# Designing a helical minibinder for a PilT domain protein

The starting design is a 91-residue minibinder that lays two helices against its target, a PilT domain protein from Methanomicrobia.

Target sequence: MILLDTSCLIDFFRGSPEAYSCIKGRSYAVTAISCHEILAGVKRTKAKREEEFFRDFFKEVIVLEYTIEAAEESSSVSASLAALGKPVNALDILIAGTAISEGIRDIHISQFKGSGLKNCIHF

Starting design: ASRAEKKANQNQRQMVKFAEKKLQLLLEMIKSIAAKLPKFKKKKKGGKGKKGDDKDKEKPAEDIKILEERQEQLERDFSRQLELLIMILRE

Predicted starting complex, target first:
């Protein structure tokens, strides 16, 4: 199983063949954090038809919850990164903690500027 | 085919389903803009003149340019998504 971050999911629906190649032939999941990011965006722009599209998509895919176990893992990741002085997007930390709590080994997180989509990253 | 392969095929069908739904959404958005553009251009060019009691204030040409840029963006997005769907289906 591969966990998809928000940017990978958006890029697939923008027609990216690289995003598709990460998903092809695999079971996949997304997180409730990604649902928040996408739905907040379409609600800000009042894109009602896009909102309905993503709501329908999220009803049919595996959406991982942000649990107390995920919070324990993500808080540990956050503290470790702060101790190293490495600034990381807060929502990516929550996505990573969710994946760790679920025992998911394959995580796609886009962390490089200028390169676009990233390969699946073993976390 | 194993059961694991059947589950992978079900996920593939789901991706095809939502790629098709995305194309339908993009087409509807393109059609909506296409319906608006002639009305704005007609208002600017035609100029009904001193027609009647109720005269609308016309928007600047900036609104037309914004709609044209949005239309071009949506058409590029449609083409890209269509090429991806064709690639998926040929596999």
């Amino acid at each position: 199983m591969i966990l998809l971050d928000t940017s990978c999911l958006i890029d697939f629906f923008r027609g990216s063949p690289e995003a598709y190649s990460c998903i092809k032939g695999r079971s996949y999941a997304v997180t409730a954090i990604s649902c928040h990011e996408i739905l907040a965006g379409v609600k800000r722009t009042k894109a009602k038809r896009e909102e309905e599209f993503f709501r329908d998509f999220f009803k049919e895919v595996i959406v991982l919850e942000y649990t107390i176990e995920a919070a324990e893992e993500s808080s540990s990741v956050s503290a470790s990164l702060a101790a190293l002085g490495k600034p990381v997007n807060a929502l990516d930390i929550l996505i990573a903690g969710t994946a760790i709590s679920e025992g998911i080994r394959d995580i796609h997180i886009s962390q490089f500027k200028g390169s676009g989509l990233k390969n699946c990253i073993h976390f | 085919a194993s059961r694991a392969e059947k589950k992978a095929n079900q996920n593939q069908r789901q991706m095809v389903k939502f790629a098709e739904k995305k194309l339908q959404l993009l087409l509807e958005m393109i059609k909506s803009i296409a319906a608006k553009l002639p009305k704005f251009k007609k208002k600017k060019k035609g100029g009904k003149g001193k027609k009647g009691d109720d005269k609308d204030k016309e928007k600047p040409a900036e609104d037309i340019k914004i709609l044209e840029e949005r239309q071009e963006q949506l058409e590029r997005d449609f083409s890209r998504q269509l090429e991806l769907l064709i690639m998926i289906l040929r596999e």

On binder helix 1, M15 meets target F12, I23 and Y28, while F18 lies among target F13, F53, D56, F57 and E60. Helix 2 brings binder L84 and I88 against target F12 and Y20. All structures here are computed, and so is every judgment that binding rises, falls or holds.

Each mutant carries substitutions in the binder and is compared with the template, the best design up to that point.

## The flanks of the interface

Q: Does L25I/L84Q gain or lose affinity relative to the starting design?

A: It is predicted to lose affinity. Binder I25 keeps target R49 and F53 but no longer reaches E50. Binder Q84 stays against target F12, G15 and Y20 and adds hydrogen bonds to the backbone of F12 and S16. These may not repay the cost of putting a polar amide between aromatic rings, though either substitution could be responsible.

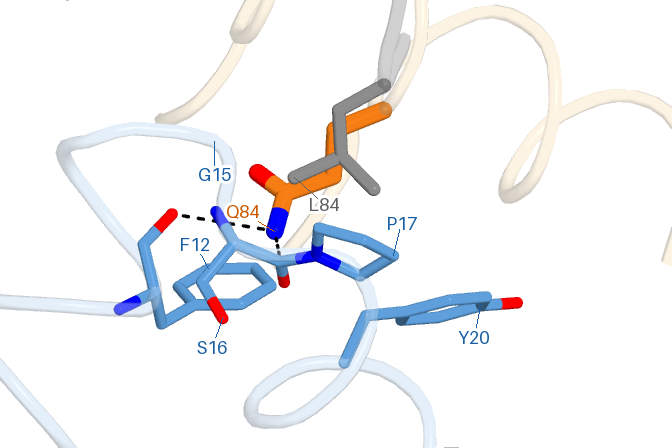
L84Q beside target F12, G15, S16, P17 and Y20, with the old side chain gray, the new one orange and target residues blue. Here and below, any dashes link polar atoms that lie close in one sampled model; the text follows the consensus of the predictions, so the two can differ.

Q: Is L25V/E91D worth synthesizing if the goal is tighter binding?

A: Likely yes, since predicted binding improves. Binder V25 touches target R49 and F53 but gives up E50. The shorter D91 keeps the hydrogen bond to target Y20 and the salt bridge to K24, with less packing against that lysine. The contacts do not explain the gain. Both substitutions enter the template.

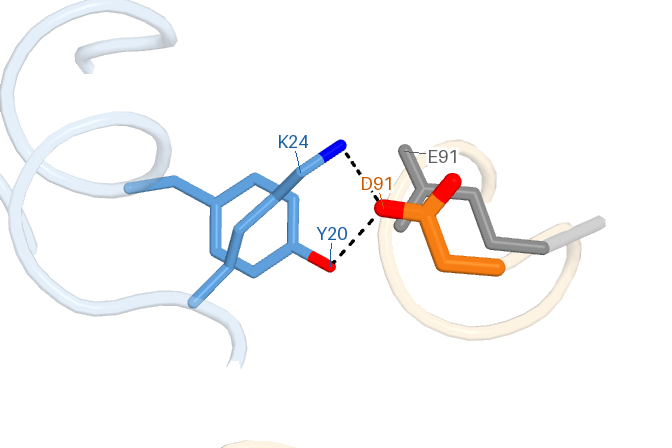
E91D with target Y20 and K24.

Q: Would V25E/M29Y bind more weakly or more strongly than the template?

A: More weakly, the prediction says. Binder E25 loses target F53 and brings its negative charge close to target E50, a plausible source of repulsion. Binder position 29, now tyrosine, trades target E50 for R49. The template stands.

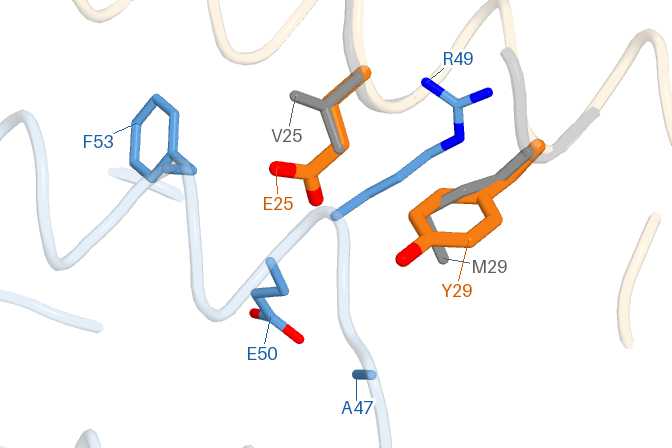
V25E/M29Y near target A47, R49, E50 and F53.

## Helix 1 and the target's aromatic surface

Q: In the model, does F18M/V25D tighten or loosen the complex?

A: It loosens it greatly, and the binder cannot be placed reliably, so there are no new contacts to read. The mutant removes a ring that sat among target F13, F53 and F57, and puts an acid where binder V25 touched target F53. Either could be costly.

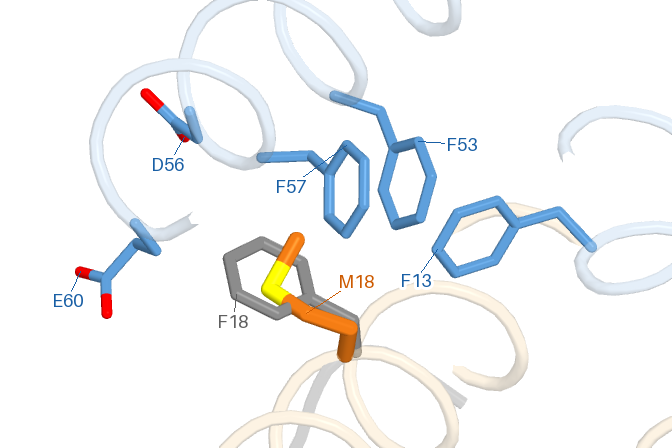
F18M with target F13, F53, D56, F57 and E60.

Q: What impact does Q14F/K17H have on binding?

A: A negligible one, by prediction. Binder F14 exchanges hydrogen bonds to target Y28 and the E60 backbone for packing against F57 and E60. Binder H17 loses the salt bridge to target E60. Elsewhere, binder N11 and M15 leave target Y28, while binder R3 and K6 find new partners. Gains and losses may cancel, and the template is kept.

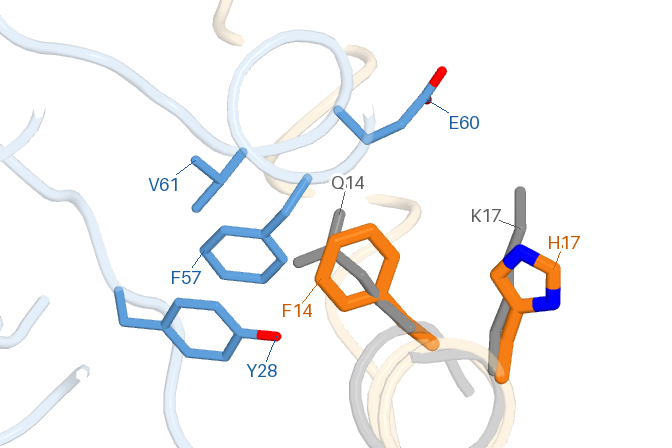
Q14F/K17H beside target Y28, F57, E60 and V61.

Q: Is binding preserved in K22M/V25A?

A: No, predicted binding is reduced. Binder M22 still lies against target F13 and F53, but lacks the charge for the salt bridge that lysine made with target E50. Binder A25 keeps target R49 and falls short of F53. Both losses plausibly contribute.

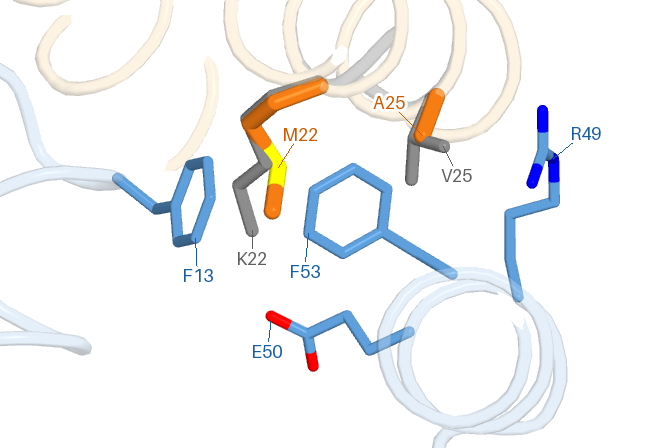
K22M/V25A with target F13, R49, E50 and F53.

Q: Does M15L/Q81H gain or lose affinity against the template?

A: It loses affinity in the model. Binder L15 touches the same target residues as methionine did: F12, Y20, I23 and Y28. Binder H81 keeps target F13 but drops the hydrogen bond to the G15 backbone. The visible change is at position 81, although this pair cannot assign the cause.

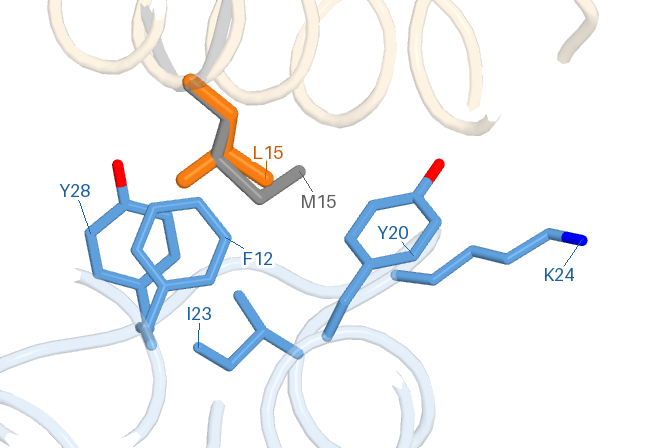
M15L among target F12, Y20, I23, K24 and Y28.

Q: If tighter binding is the aim, is A8L/F18M worth making?

A: No, it is predicted to bind far worse. Binder L8 rests against target G25, which alanine only grazed. Binder M18 keeps target F13 and F57 but loses F53, D56 and E60, and binder N11 leaves target Y28. Both mutants containing F18M have fared very badly, suggesting that a flexible methionine cannot cover this surface as a broad, flat ring does.

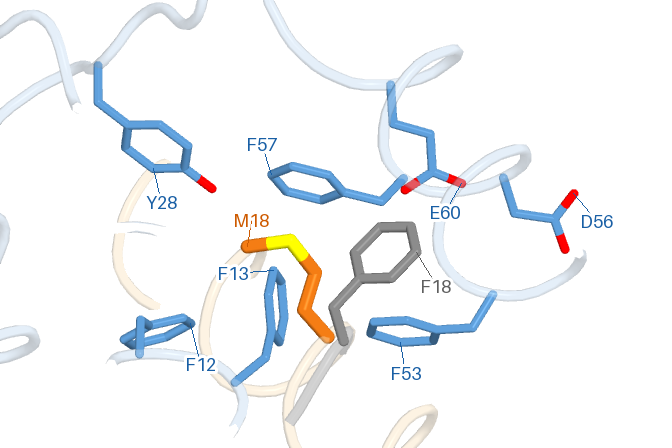
F18M with target F12, F13, Y28, F53, D56, F57 and E60.

## Around target Y28 and F13

Q: Would N11Q/Q81M bind more weakly or more strongly?

A: More strongly, by prediction. Binder Q11, one carbon longer than asparagine, adds contact with target S27 and hydrogen bonds with Y28, including its backbone. Binder M81 offers target F13 a nonpolar neighbor. It also gives up the hydrogen bond to target G15, so that bond appears dispensable. The credit cannot be divided, and both substitutions join the template.

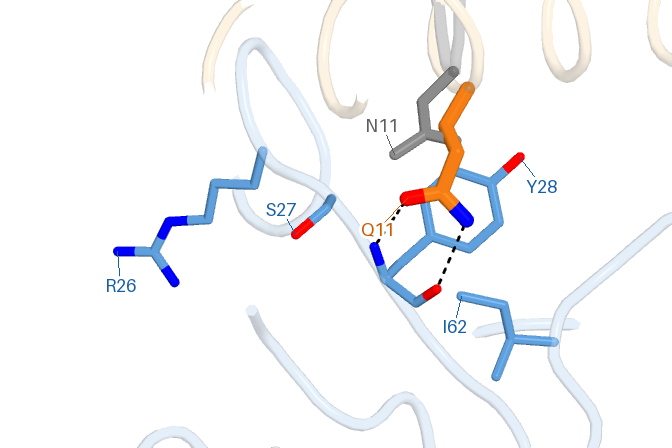
N11Q beside target R26, S27, Y28 and I62.

Q: Does K22F/M81W tighten or loosen the modelled complex?

A: It loosens it considerably. Both rings find new partners: binder F22 adds target F54, and W81 adds target F12 and G15. However, the salt bridge to target E50 disappears, binder F18 loses target F13, and binder Q14 loses its hydrogen bond to target Y28. Two bulky groups around target F13 may crowd out better interactions.

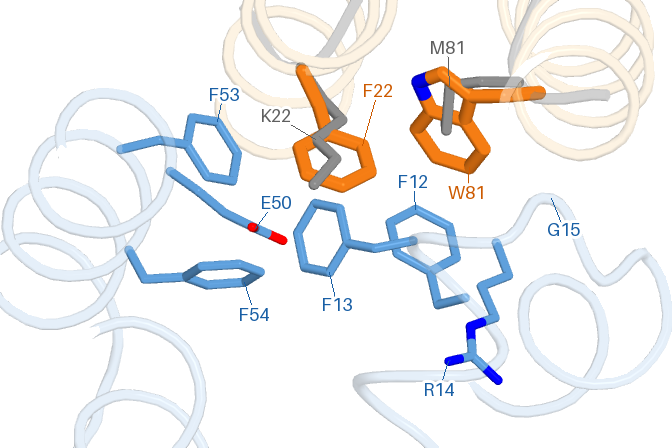
K22F/M81W with target F12, F13, R14, G15, E50, F53 and F54.

Q: How does K22L/D63R affect binding?

A: The predicted effect is strongly negative, and no dependable bound structure emerges. Leucine cannot replace the charge pairing of binder K22 with target E50. Binder D63 had no consistent contact with the target, so any effect of reversing its charge may be indirect. The size of the loss is unexplained.

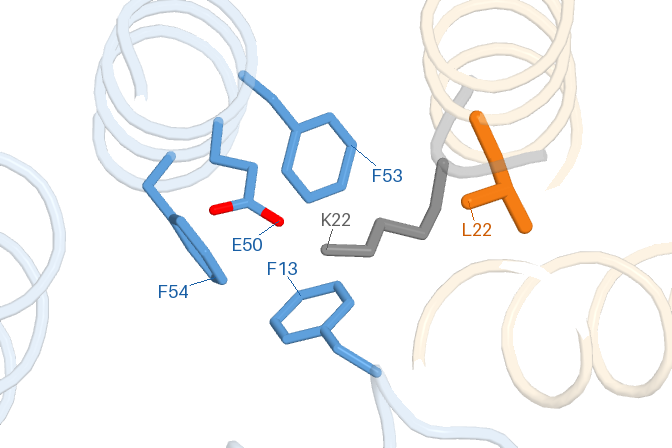
K22L near target F13, E50, F53 and F54.

Q: Does Q11V/D91K preserve binding?

A: No, computed binding falls. Binder V11 still touches target Y28, but the hydrogen bonds and the S27 contact are gone. Binder K91 loses its hold on target Y20 and K24, as might be expected when a lysine replaces the acid paired with another lysine. Binder I88 also loses target F12.

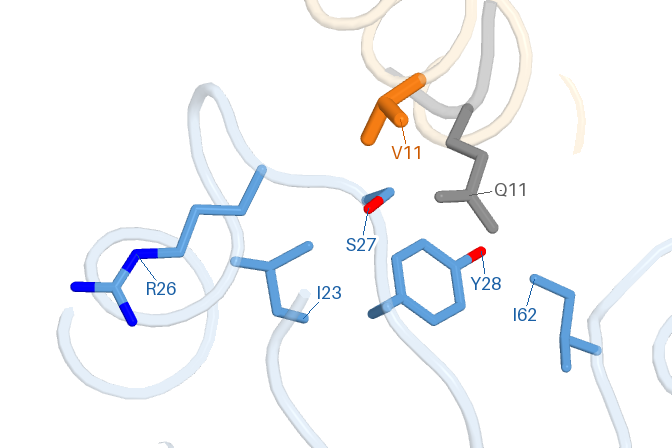
Q11V with target I23, R26, S27, Y28 and I62.

Q: Does Q11D/F18K gain or lose affinity?

A: It is predicted to lose a great deal, and its position on the target is uncertain. Binder K18 would put a charge among target F13, F53 and F57, which nearby D56 and E60 may not offset. Binder D11 lacks glutamine's reach and its hydrogen-bond donor, and could add to the loss.

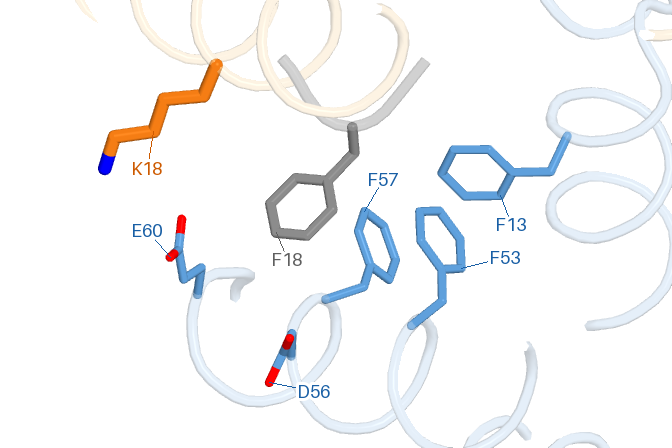
F18K, with the mutant superimposed on the template's pose, beside target F13, F53, D56, F57 and E60.

## Along the contact face of helix 1

Q: Is Q11S/E28Q worth synthesizing for tighter binding?

A: Probably not, as predicted binding is about the same. Binder S11 keeps its contact with target Y28 but loses the hydrogen bonds and S27. Binder Q28 only brushes target R49, where glutamate made a salt bridge. Binder M87 and D91 regain packing against target Y20, which may compensate, but the lost polar interactions seem optional. The template stays.

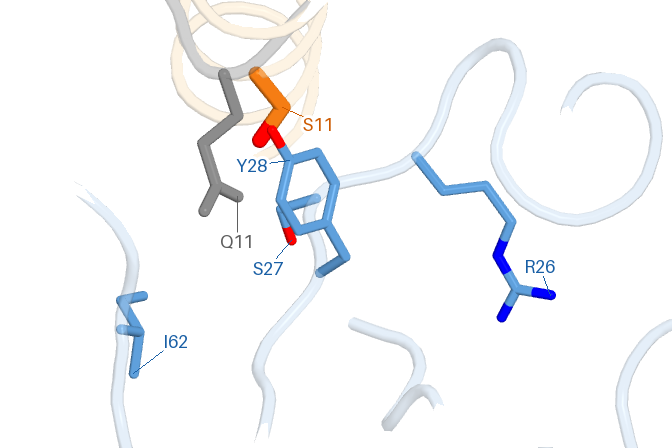
Q11S near target R26, S27, Y28 and I62.

Q: Would M15L/L23I bind more weakly or more strongly than the template?

A: More strongly, the model suggests. Binder L15 keeps target F12 and I23 and exchanges Y28 for Y20. Binder position 23 makes no lasting target contact as either residue. Elsewhere, binder K22 gains a hydrogen bond to the target F13 backbone, and binder D77 and M81 reach target R14, hinting at a small resettling of the helices. M15L fared worse alongside Q81H in an earlier template, so its value may depend on context. Both substitutions are carried forward.

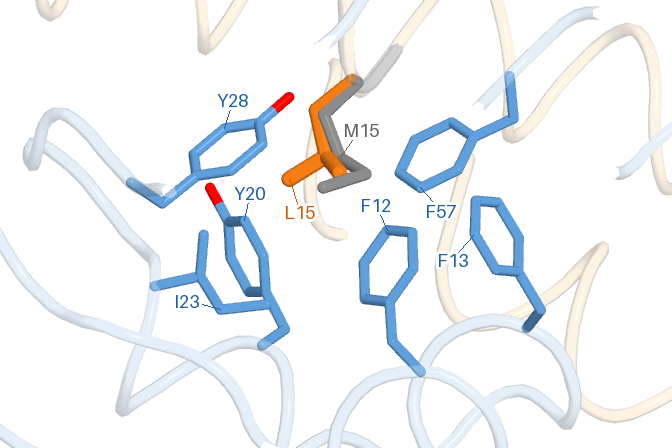
M15L among target F12, F13, Y20, I23, Y28 and F57.

Q: In the model, does K22L/I88L tighten or loosen the complex?

A: It loosens it. Binder L22 stays against target F13 and F53 but loses both the E50 salt bridge and the hydrogen bond to the F13 backbone. Binder L88, branched differently from isoleucine, keeps target Y20 but loses F12. New polar contacts from binder Q12 and K21 apparently do not compensate.

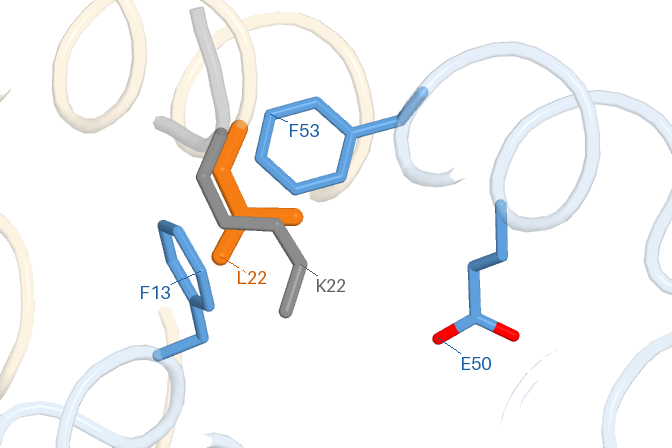
K22L with target F13, E50 and F53.

## The whole interface

The best design overall carries N11Q/M15L/L23I/L25V/Q81M/E91D. It is predicted to bind far better than the starting design, with a confidently modelled interface.

Final design: ASRAEKKANQQQRQLVKFAEKKIQVLLEMIKSIAAKLPKFKKKKKGGKGKKGDDKDKEKPAEDIKILEERQEQLERDFSRMLELLIMILRD

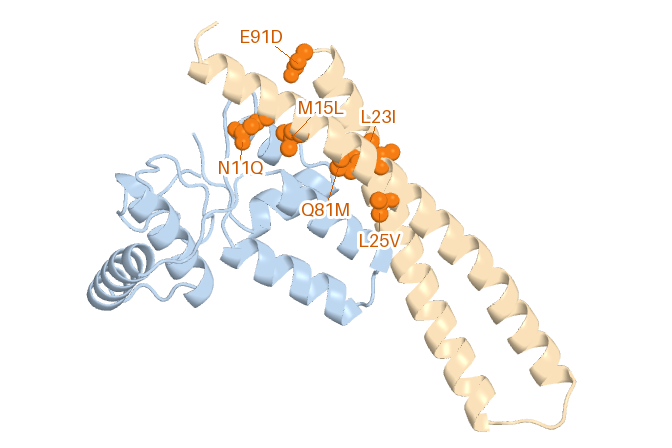
The final complex, with the target pale blue, the binder pale orange and the side chains that differ from the start as orange spheres.

Because substitutions came in pairs, the preferences at each position are inferences. Most clearly, the predictions favor phenylalanine at binder position 18, among target F13, F53 and F57. They also favor lysine at 22, whose chain lies against target aromatic rings while its charge reaches E50. Every mutant replacing either residue fares worse.

Around this center, the predictions favor medium-sized nonpolar side chains on the binder: L15, L84 and I88 against target F12 and Y20, M81 against target F13, and V25 against target F53. At the edges they favor an acid at binder 91, facing target Y20 and K24. Glutamine suits binder 11 beside target Y28, though serine appears tolerated, as does some change at binder 14, 17 and 28.

The predictions argue against an acid at binder 25 near target E50, lysine at 91, a polar residue at 84, and bulky rings at 22 and 81 together. New contacts are unlikely to help if they cost the binder its fit on the target's aromatic surface.